# Shaping a nanobody against a YCII-related protein

A tryptophan on a helix was the most distinctive residue of this site, offering a broad aromatic face amid many acidic side chains. It belonged to the target, a YCII-related domain-containing protein from Microbacteriaceae.

Target sequence, possibly one domain of the protein: MKFMLTIYGNSEAWDALTAADIDERDRVHKAVHDELRASGELLASGELDNDVAKVVRTERGTVSVSDGPFTEAKEMVGGYYLVDCTSLDRAVEIAGRFTEAEYAPIEVRGLV

Starting nanobody (VHH): EVQLVESGGGLVQAGGSLRLSCVASGITIGSHYLAWYRQPPGNERDWVATISRRSTKYADSVKGRFTVSRDNAKNTLYLQMNSLEPEDTATYYCWDIMGAIWGQGTLVTVSS

Predicted complex (target, then binder):
Amino acid sequence: MKFMLTIYGNSEAWDALTAADIDERDRVHKAVHDELRASGELLASGELDNDVAKVVRTERGTVSVSDGPFTEAKEMVGGYYLVDCTSLDRAVEIAGRFTEAEYAPIEVRGLV
Amino acid sequence: EVQLVESGGGLVQAGGSLRLSCVASGITIGSHYLAWYRQPPGNERDWVATISRRSTKYADSVKGRFTVSRDNAKNTLYLQMNSLEPEDTATYYCWDIMGAIWGQGTLVTVSS
């Protein structure tokens, strides 16, 4: 089963991180990434560039393009993992390992 | 495959300056969270600095002496090191959190 894990950014929380917090976050990402590669569960991971974003709409055959992102929420998508694992519970377990979950949401969505 | 390649290390006198480069391939560094770490001889890797889309953070031991920057046209992260001290002697590594990738490192030796 495939899941998208979306790691949101929060600039206020980022500014508050200590050197130890940053080091732990980076270690956890490495550990999770290595484990998911070894198990074959990792399909992709990456960051999103919210400064290179467009919103496209079509109305009666007319295309309009505006700057993105689509949502104006405080918390913006910063990074993602695409995983292929046995269950939603497994995907939630993976997401819960990231220290980012302590200060910003991580969303788990199934793909069909 | 994704690679990070550090260069610019060498021997320098205390009080001197060096500029390290980290060239990325297989990814576009864009606005990625990228970091510099260093490993002093016989010690563990220590966080040095992180650049994000909107800000840069530095370890207290390097604040005011080191500056991180990037050149997206060259797909390159830089570490400008000024007022070098013997305690800055280490192998310096570039780190991409979302790719979970380390470079091979470049050695900096600061003599008194």

Every structure and binding outcome here came from computation rather than experiment. Numbering runs sequentially along each chain, without an antibody scheme.

In the starting model, the binder's CDR2 loop lay against that tryptophan, Trp14, while CDR1 met target Glu47. CDR3 reached between the target's helix bearing Asp26 and its neighboring strands. A script chose the swaps, making each variant from the best design so far.

## 1. R53I

The predicted change in binding for R53I was a large decrease. In CDR2, Arg53 had formed a salt bridge with target Asp51, which isoleucine cannot do. The starting design may have depended on that pairing, but the variant gave no reliable pose to confirm it and was dropped.

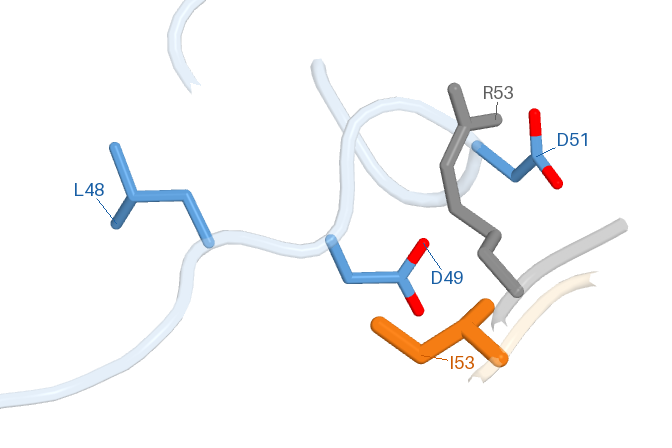
R53I near target Asp49 and Asp51, with the old side chain in gray, the new one in orange and target residues in blue. Dashes in these pictures mark polar contacts in a single prediction; only those that persist from model to model count as bonds in the text.

## 2. S52L

The S52L variant was assessed next, and its predicted binding was weaker than that of the starting design. Ser52 in CDR2 had only grazed target Trp14, whereas leucine packed against the ring, as did binder Ser55. The added packing looked favorable, so the contacts did not explain the loss. Serine stayed.

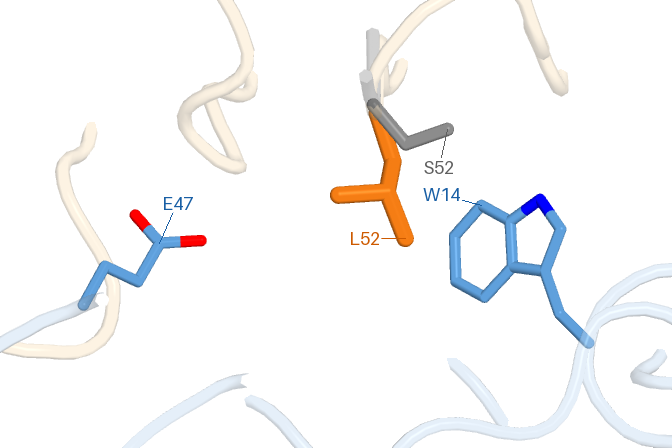
S52L beside target Trp14 and Glu47.

## 3. T50V

The T50V variant underperformed the starting design in modelled binding. Thr50 in CDR2 had rested on target Trp14; valine lost that contact and only brushed target Ile22. A new backbone hydrogen bond from binder Gly99 to target His33 did not compensate. The two side chains are nearly the same shape, which suggested that threonine's hydroxyl helped position it. The swap was discarded.

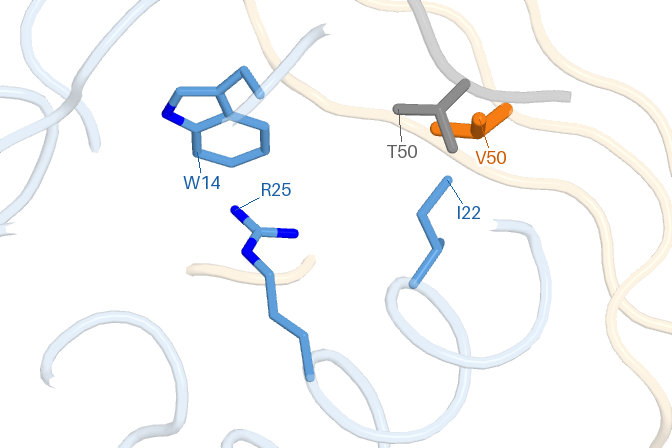
T50V with target Trp14, Ile22 and Arg25.

## 4. Y33H, T50N, W95P and A100M

For Y33H, T50N, W95P and A100M together, the computed change in binding was a steep drop. Binder Tyr33 in CDR1 and Thr50 had both touched target Trp14. In CDR3, Trp95 had hydrogen-bonded to target Asp26, and Ala100 had sat against target Lys30 and His33.

Proline lacks tryptophan's hydrogen-bond donor and restricts the backbone, making it one plausible cause. With four swaps and no trustworthy pose, however, none could be singled out, and the set was dropped.

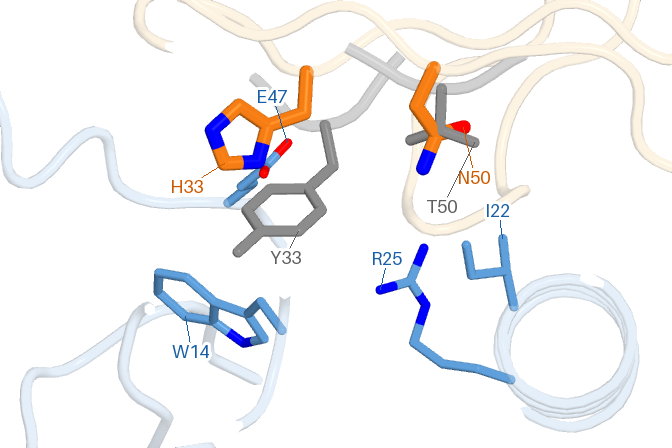
Y33H and T50N among target Trp14, Ile22, Arg25 and Glu47.

## 5. I97L

When I97L was assessed, its predicted binding was stronger than that of the starting design. Ile97 in CDR3 had lain along target Arg25, Asp26 and His29, and leucine kept the latter two contacts. Elsewhere, binder Tyr33 gained a hydrogen bond to target Arg25, while binder Arg53 and Arg54 gained salt bridges to target Asp49 and Asp51, respectively.

Moving the side chain's branch away from the backbone may have let the nanobody settle differently, with effects well beyond the swap. I97L was carried forward.

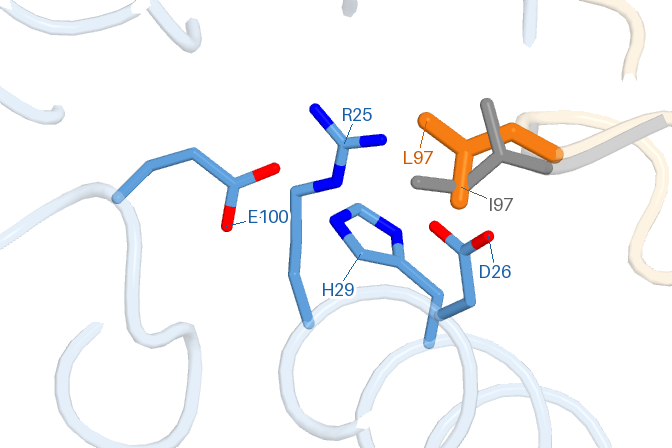
I97L with target Arg25, Asp26, His29 and Glu100.

## 6. Y33H and G99H

The variant with Y33H and G99H outperformed the best design so far in predicted binding. In CDR1, His33 preserved tyrosine's packing on target Trp14 and Arg25 and its hydrogen bonds to target Arg25 and Glu47. In CDR3, Gly99 had made a backbone hydrogen bond to target Arg37. His99 made one to target His33 instead, and its side chain bonded to the backbone of target Ser45.

Binder Met98 also gained contact with target His29, although binder Arg53 lost its bridge to target Asp49. The extra polar link to the strand was a plausible benefit, but neither swap was tested alone. Both were kept.

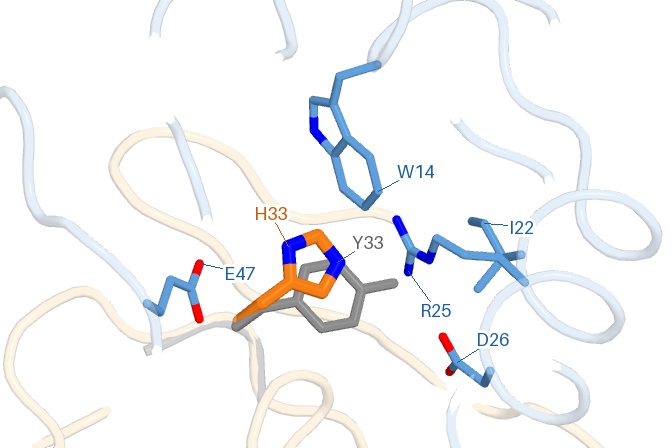
Y33H with target Trp14, Arg25 and Glu47.

## 7. T50M and A100E

The expected effect of T50M with A100E was a large decrease in binding, and no dependable pose emerged. Methionine put a longer chain where binder Thr50 had met target Trp14. Glutamate added bulk and charge where binder Ala100 had fitted against target Lys30 and His33. Crowding at either position might have outweighed any attraction to the lysine. Neither swap was kept.

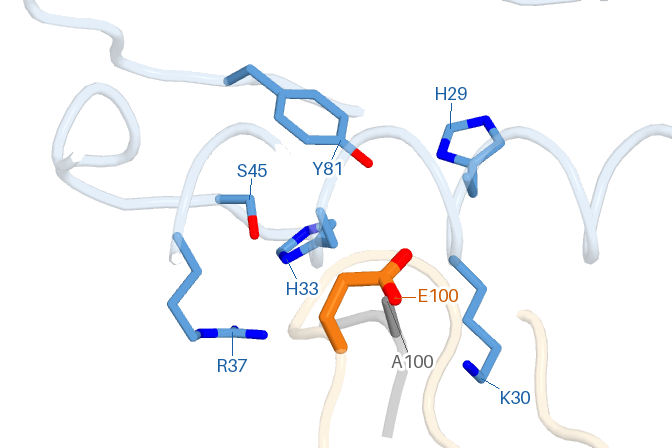
A100E near target His29, Lys30, His33 and Arg37.

## 8. S31R and R54M

Here the variant carried S31R and R54M, and its computed binding was on par with the best design so far. In CDR1, Ser31's hydrogen bond to target Asp49 gave way to arginine packing there and forming a salt bridge with target Asp51. In CDR2, Arg54 had by now only grazed Asp51, and methionine leaned on target Ser11 instead. Adding one positive charge near this acidic loop while removing another may have evened out. The pair was not adopted.

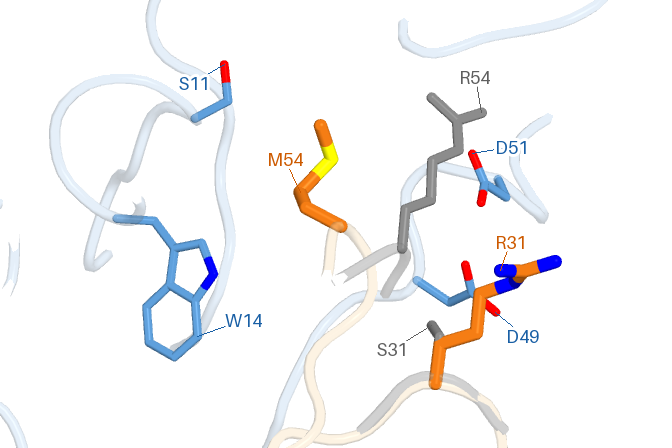
S31R and R54M with target Ser11, Trp14, Asp49 and Asp51.

## 9. S52R

The S52R variant's modelled binding paralleled that of the best design so far. Arginine lay against target Trp14, which binder Ser52 had scarcely reached. Arginine often pairs well with aromatic rings, but as with leucine, more contact here did not bring a gain. Serine remained.

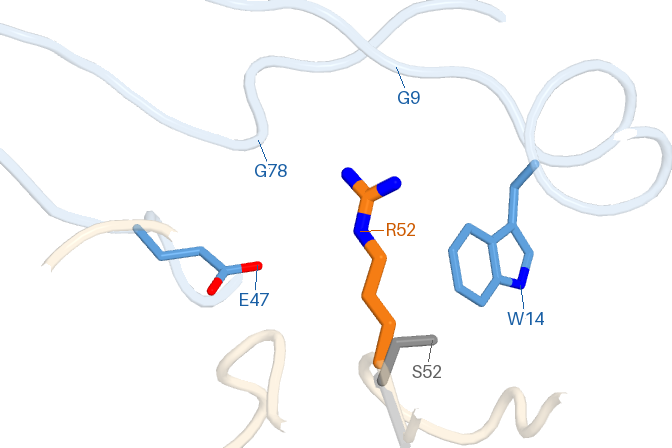
S52R with target Gly9, Trp14, Glu47 and Gly78.

## 10. M98L and H99Y

For M98L with H99Y, the predicted change in binding was a decrease. Met98 in CDR3 had spread over target Ile7, His29, Gly46, Glu47, Gly79 and Tyr81. The shorter, branched leucine kept the backbone hydrogen bond to target Ser45 but lost Ile7 and His29. Binder Tyr99 rested on target Gly46, without histidine's bonds to target His33 and Ser45. Either reduced reach or lost hydrogen bonding could have been responsible, and both swaps were rejected.

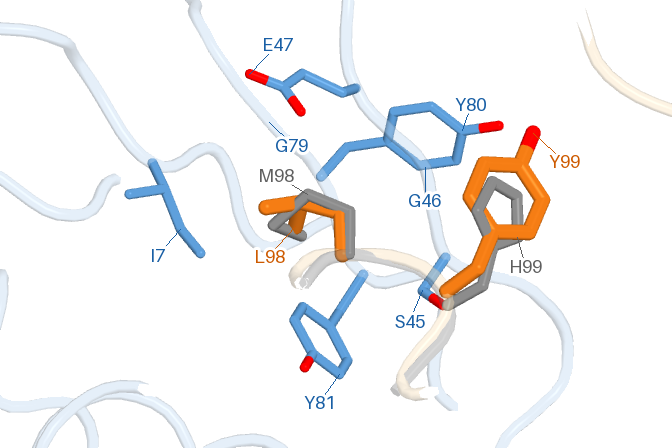
M98L and H99Y with target Ile7, Ser45, Gly46, Glu47 and Tyr81.

## 11. T50L, R54Y, S55A and L97V

The variant combining T50L, R54Y, S55A and L97V was predicted to bind far more weakly than the best design so far. Binder Leu50 kept target Trp14 and added Ile22. Binder Tyr54 packed on target Asn10, Ser11 and Trp14 and hydrogen-bonded to the backbone of target Gly9.

On the other hand, binder Ala55 lost serine's hydrogen bond to Trp14, and the smaller binder Val97 lost contact with target Arg25. The new packing evidently did not offset the costs, though no single swap could be blamed. All four were dropped.

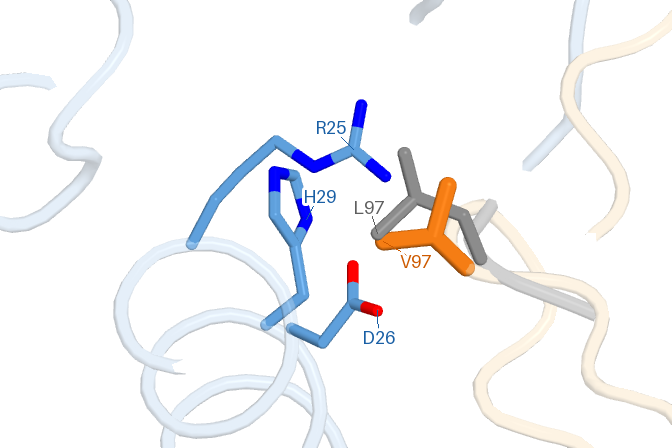
L97V beside target Arg25, Asp26 and His29.

## 12. R53S, S55K, L97I and M98L

With R53S, S55K, L97I and M98L, the variant underperformed the best design so far in computed binding. Its CDR2 looked well matched: Ser53 hydrogen-bonded to target Asp51, and Lys55 traded serine's bond to target Trp14 for one to target Ser11 and a salt bridge with target Asp15.

In CDR3, Ile97 touched the same residues as leucine, while Leu98 again missed target Ile7 and His29. Binder His33 also left Trp14, and binder His99 lost its bond to target Ser45. Undoing I97L and shortening residue 98 may have outweighed the polar gains. Nothing was carried forward.

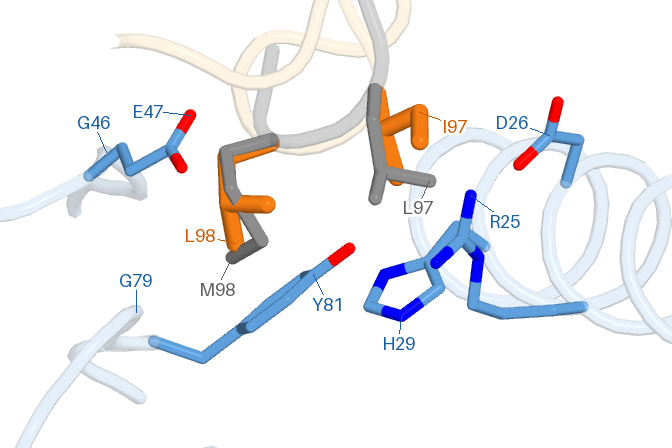
M98L and L97I with target Arg25, Asp26, His29, Glu47 and Tyr81.

## 13. H33L

H33L brought essentially no change in predicted binding. Leucine in CDR1 gave up histidine's contact with target Trp14 and its hydrogen bond to target Arg25. It still packed on Arg25 and kept the backbone bond to target Glu47, which suggested some freedom in the side chain here. Histidine was retained.

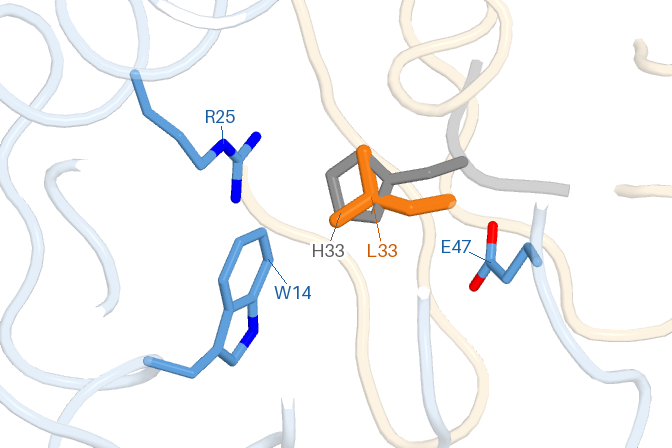
H33L with target Trp14, Arg25 and Glu47.

## 14. S31Y and R53K

S31Y and R53K were assessed together, and modelled binding was level with the best design so far. Binder Lys53 formed salt bridges with target Asp49 and Asp51, where arginine had only packed on the latter. Meanwhile, binder Tyr31 lost serine's hydrogen bond to Asp49, and binder His32 came away from target Glu47. Gains and losses may have cancelled, and the pair was set aside.

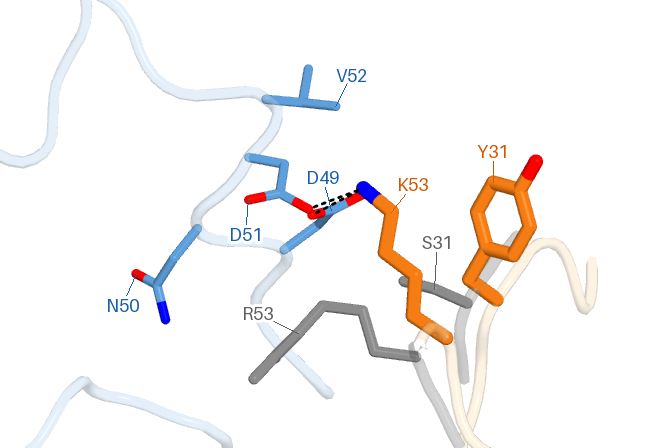
R53K and S31Y near target Asp49, Asn50 and Asp51.

## 15. R54V, S55V, K57F and L97W

The variant with R54V, S55V, K57F and L97W fell far short of the best design so far in predicted binding, and it could not be placed with confidence. In CDR2, Lys57 had packed on target Trp14, Leu17 and Ile22 while hydrogen-bonding to the backbone of target Asp15 and Leu17. Phenylalanine cannot supply those bonds, and the two valines stripped further polar groups from the loop. Tryptophan at binder position 97 may also have crowded the target helix. The causes stayed unresolved, and the swaps were discarded.

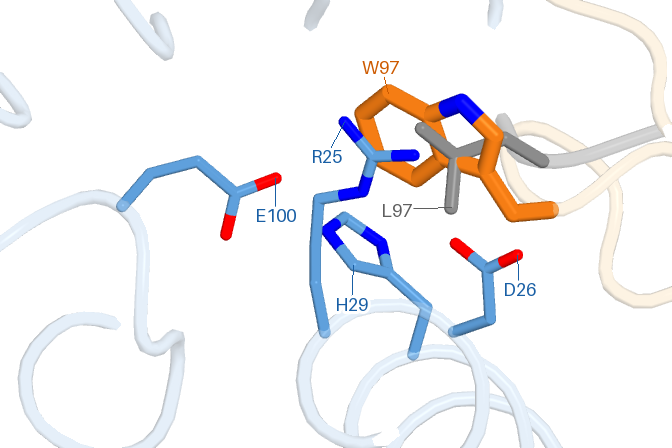
L97W, with the variant laid onto the earlier design's pose, near target Arg25, Asp26, His29 and Glu100.

## 16. S52A and L97T

The computed change in binding for S52A with L97T was negligible. Binder Ala52 packed on target Trp14. Binder Thr97 kept leucine's helix contacts and added hydrogen bonds to target Arg25 and Asp26, and binder Ser31 gained a backbone bond to target Asp49. However, binder Asp96 came close to target Glu47, and repulsion between those acids may have offset the new bonds. Neither swap was adopted.

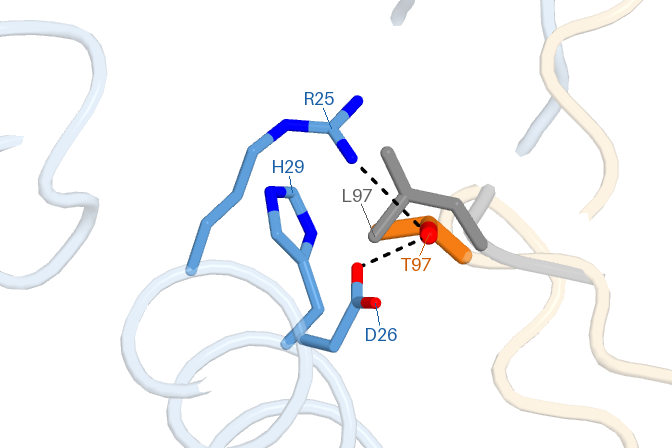
L97T beside target Arg25, Asp26 and His29.

## 17. R53I

Made in this newer background, the R53I variant matched the best design so far in predicted binding. Binder Arg53 had been resting on target Asp51 without a salt bridge, and isoleucine did likewise, while binder Asp96 again approached target Glu47. The same swap had been very costly in the starting design, perhaps because there it removed a salt bridge. A swap's effect thus depended on the design around it. Arginine stayed.

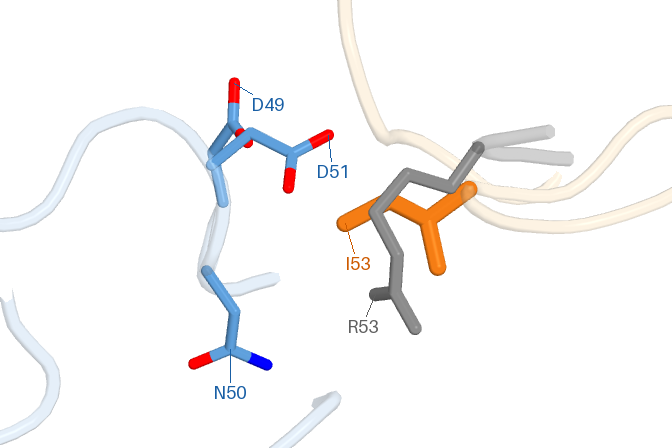
R53I with target Asp49, Asn50 and Asp51.

## 18. H32N, S52Y, S55T and T56V

This variant joined H32N, S52Y, S55T and T56V, and its predicted binding was stronger than that of the best design so far. In CDR1, Asn32 kept histidine's contact with target Glu47. In CDR2, Tyr52 packed on target Trp14, Thr55 lost serine's hydrogen bond to that ring, and Val56, like the threonine before it, made no lasting contact.

Binder Ser31 gained a backbone bond to target Asp49 and contact with target Asp51, and binder Lys57 gained a bond to the backbone of Trp14. Aromatic packing may have helped, but the credit belonged to the group, and all four swaps were kept.

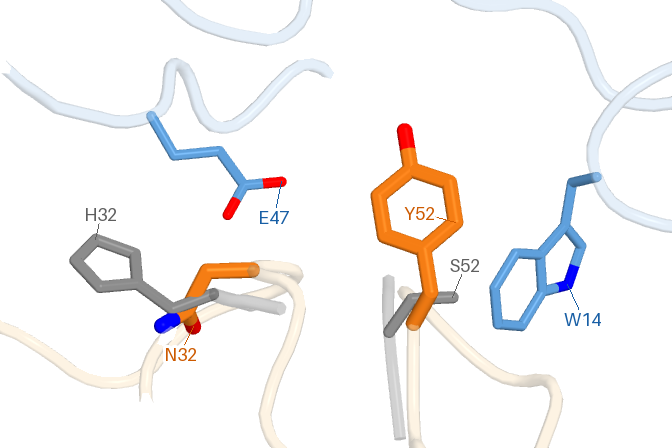
S52Y and H32N with target Trp14 and Glu47.

## The resulting design

Variant 18 was the best overall, carrying H32N, Y33H, S52Y, S55T, T56V, I97L and G99H. Its interface was modelled with confidence, and its predicted binding was far better than that of the starting nanobody.

Final sequence: EVQLVESGGGLVQAGGSLRLSCVASGITIGSNHLAWYRQPPGNERDWVATIYRRTVKYADSVKGRFTVSRDNAKNTLYLQMNSLEPEDTATYYCWDLMHAIWGQGTLVTVSS

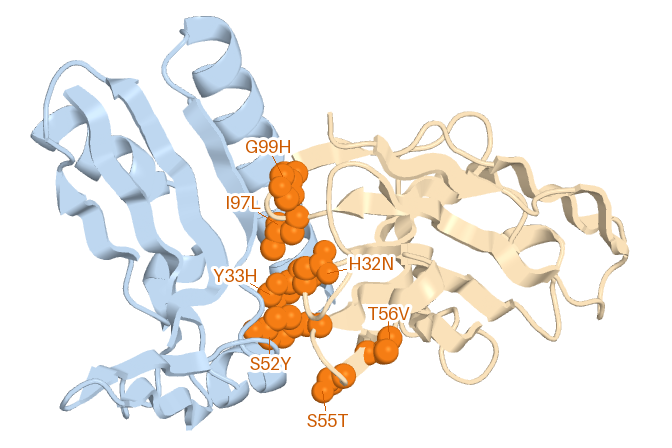
The whole final complex, with the target in pale blue, the binder in pale orange and side chains that differ from the start as orange spheres.

## What this target wanted from a binder

Around target Trp14, the predictions favored a small polar threonine at binder position 50 and a lysine at 57 that bonded to the target backbone. Tyrosine at 52 suited the best combination, although extra packing from leucine or arginine there had brought no benefit.

Along the target's helix and strands, they favored leucine at binder position 97, a long, flexible methionine at 98, a hydrogen-bonding histidine at 99 and a small alanine at 100. Of these, only the leucine was tested by a lone swap. Binder Trp95 and framework Tyr37 held target Asp26 through hydrogen bonds, and framework Trp47 covered target Ala19 and Ile22.

Binder position 33 allowed several side chains while keeping its backbone bond to target Glu47. Target Asp49 and Asp51 were best served by polar or positive partners at binder positions 31, 53 and 54, though later designs tolerated alternatives.

The predictions argued against replacing binder Thr50, since every variant that did so fared worse. On the less direct evidence of combined swaps, they also disfavored leucine at binder position 98, proline at 95, bulky residues at 97 or 100, and trading CDR2's hydrogen-bond donors for hydrophobic side chains.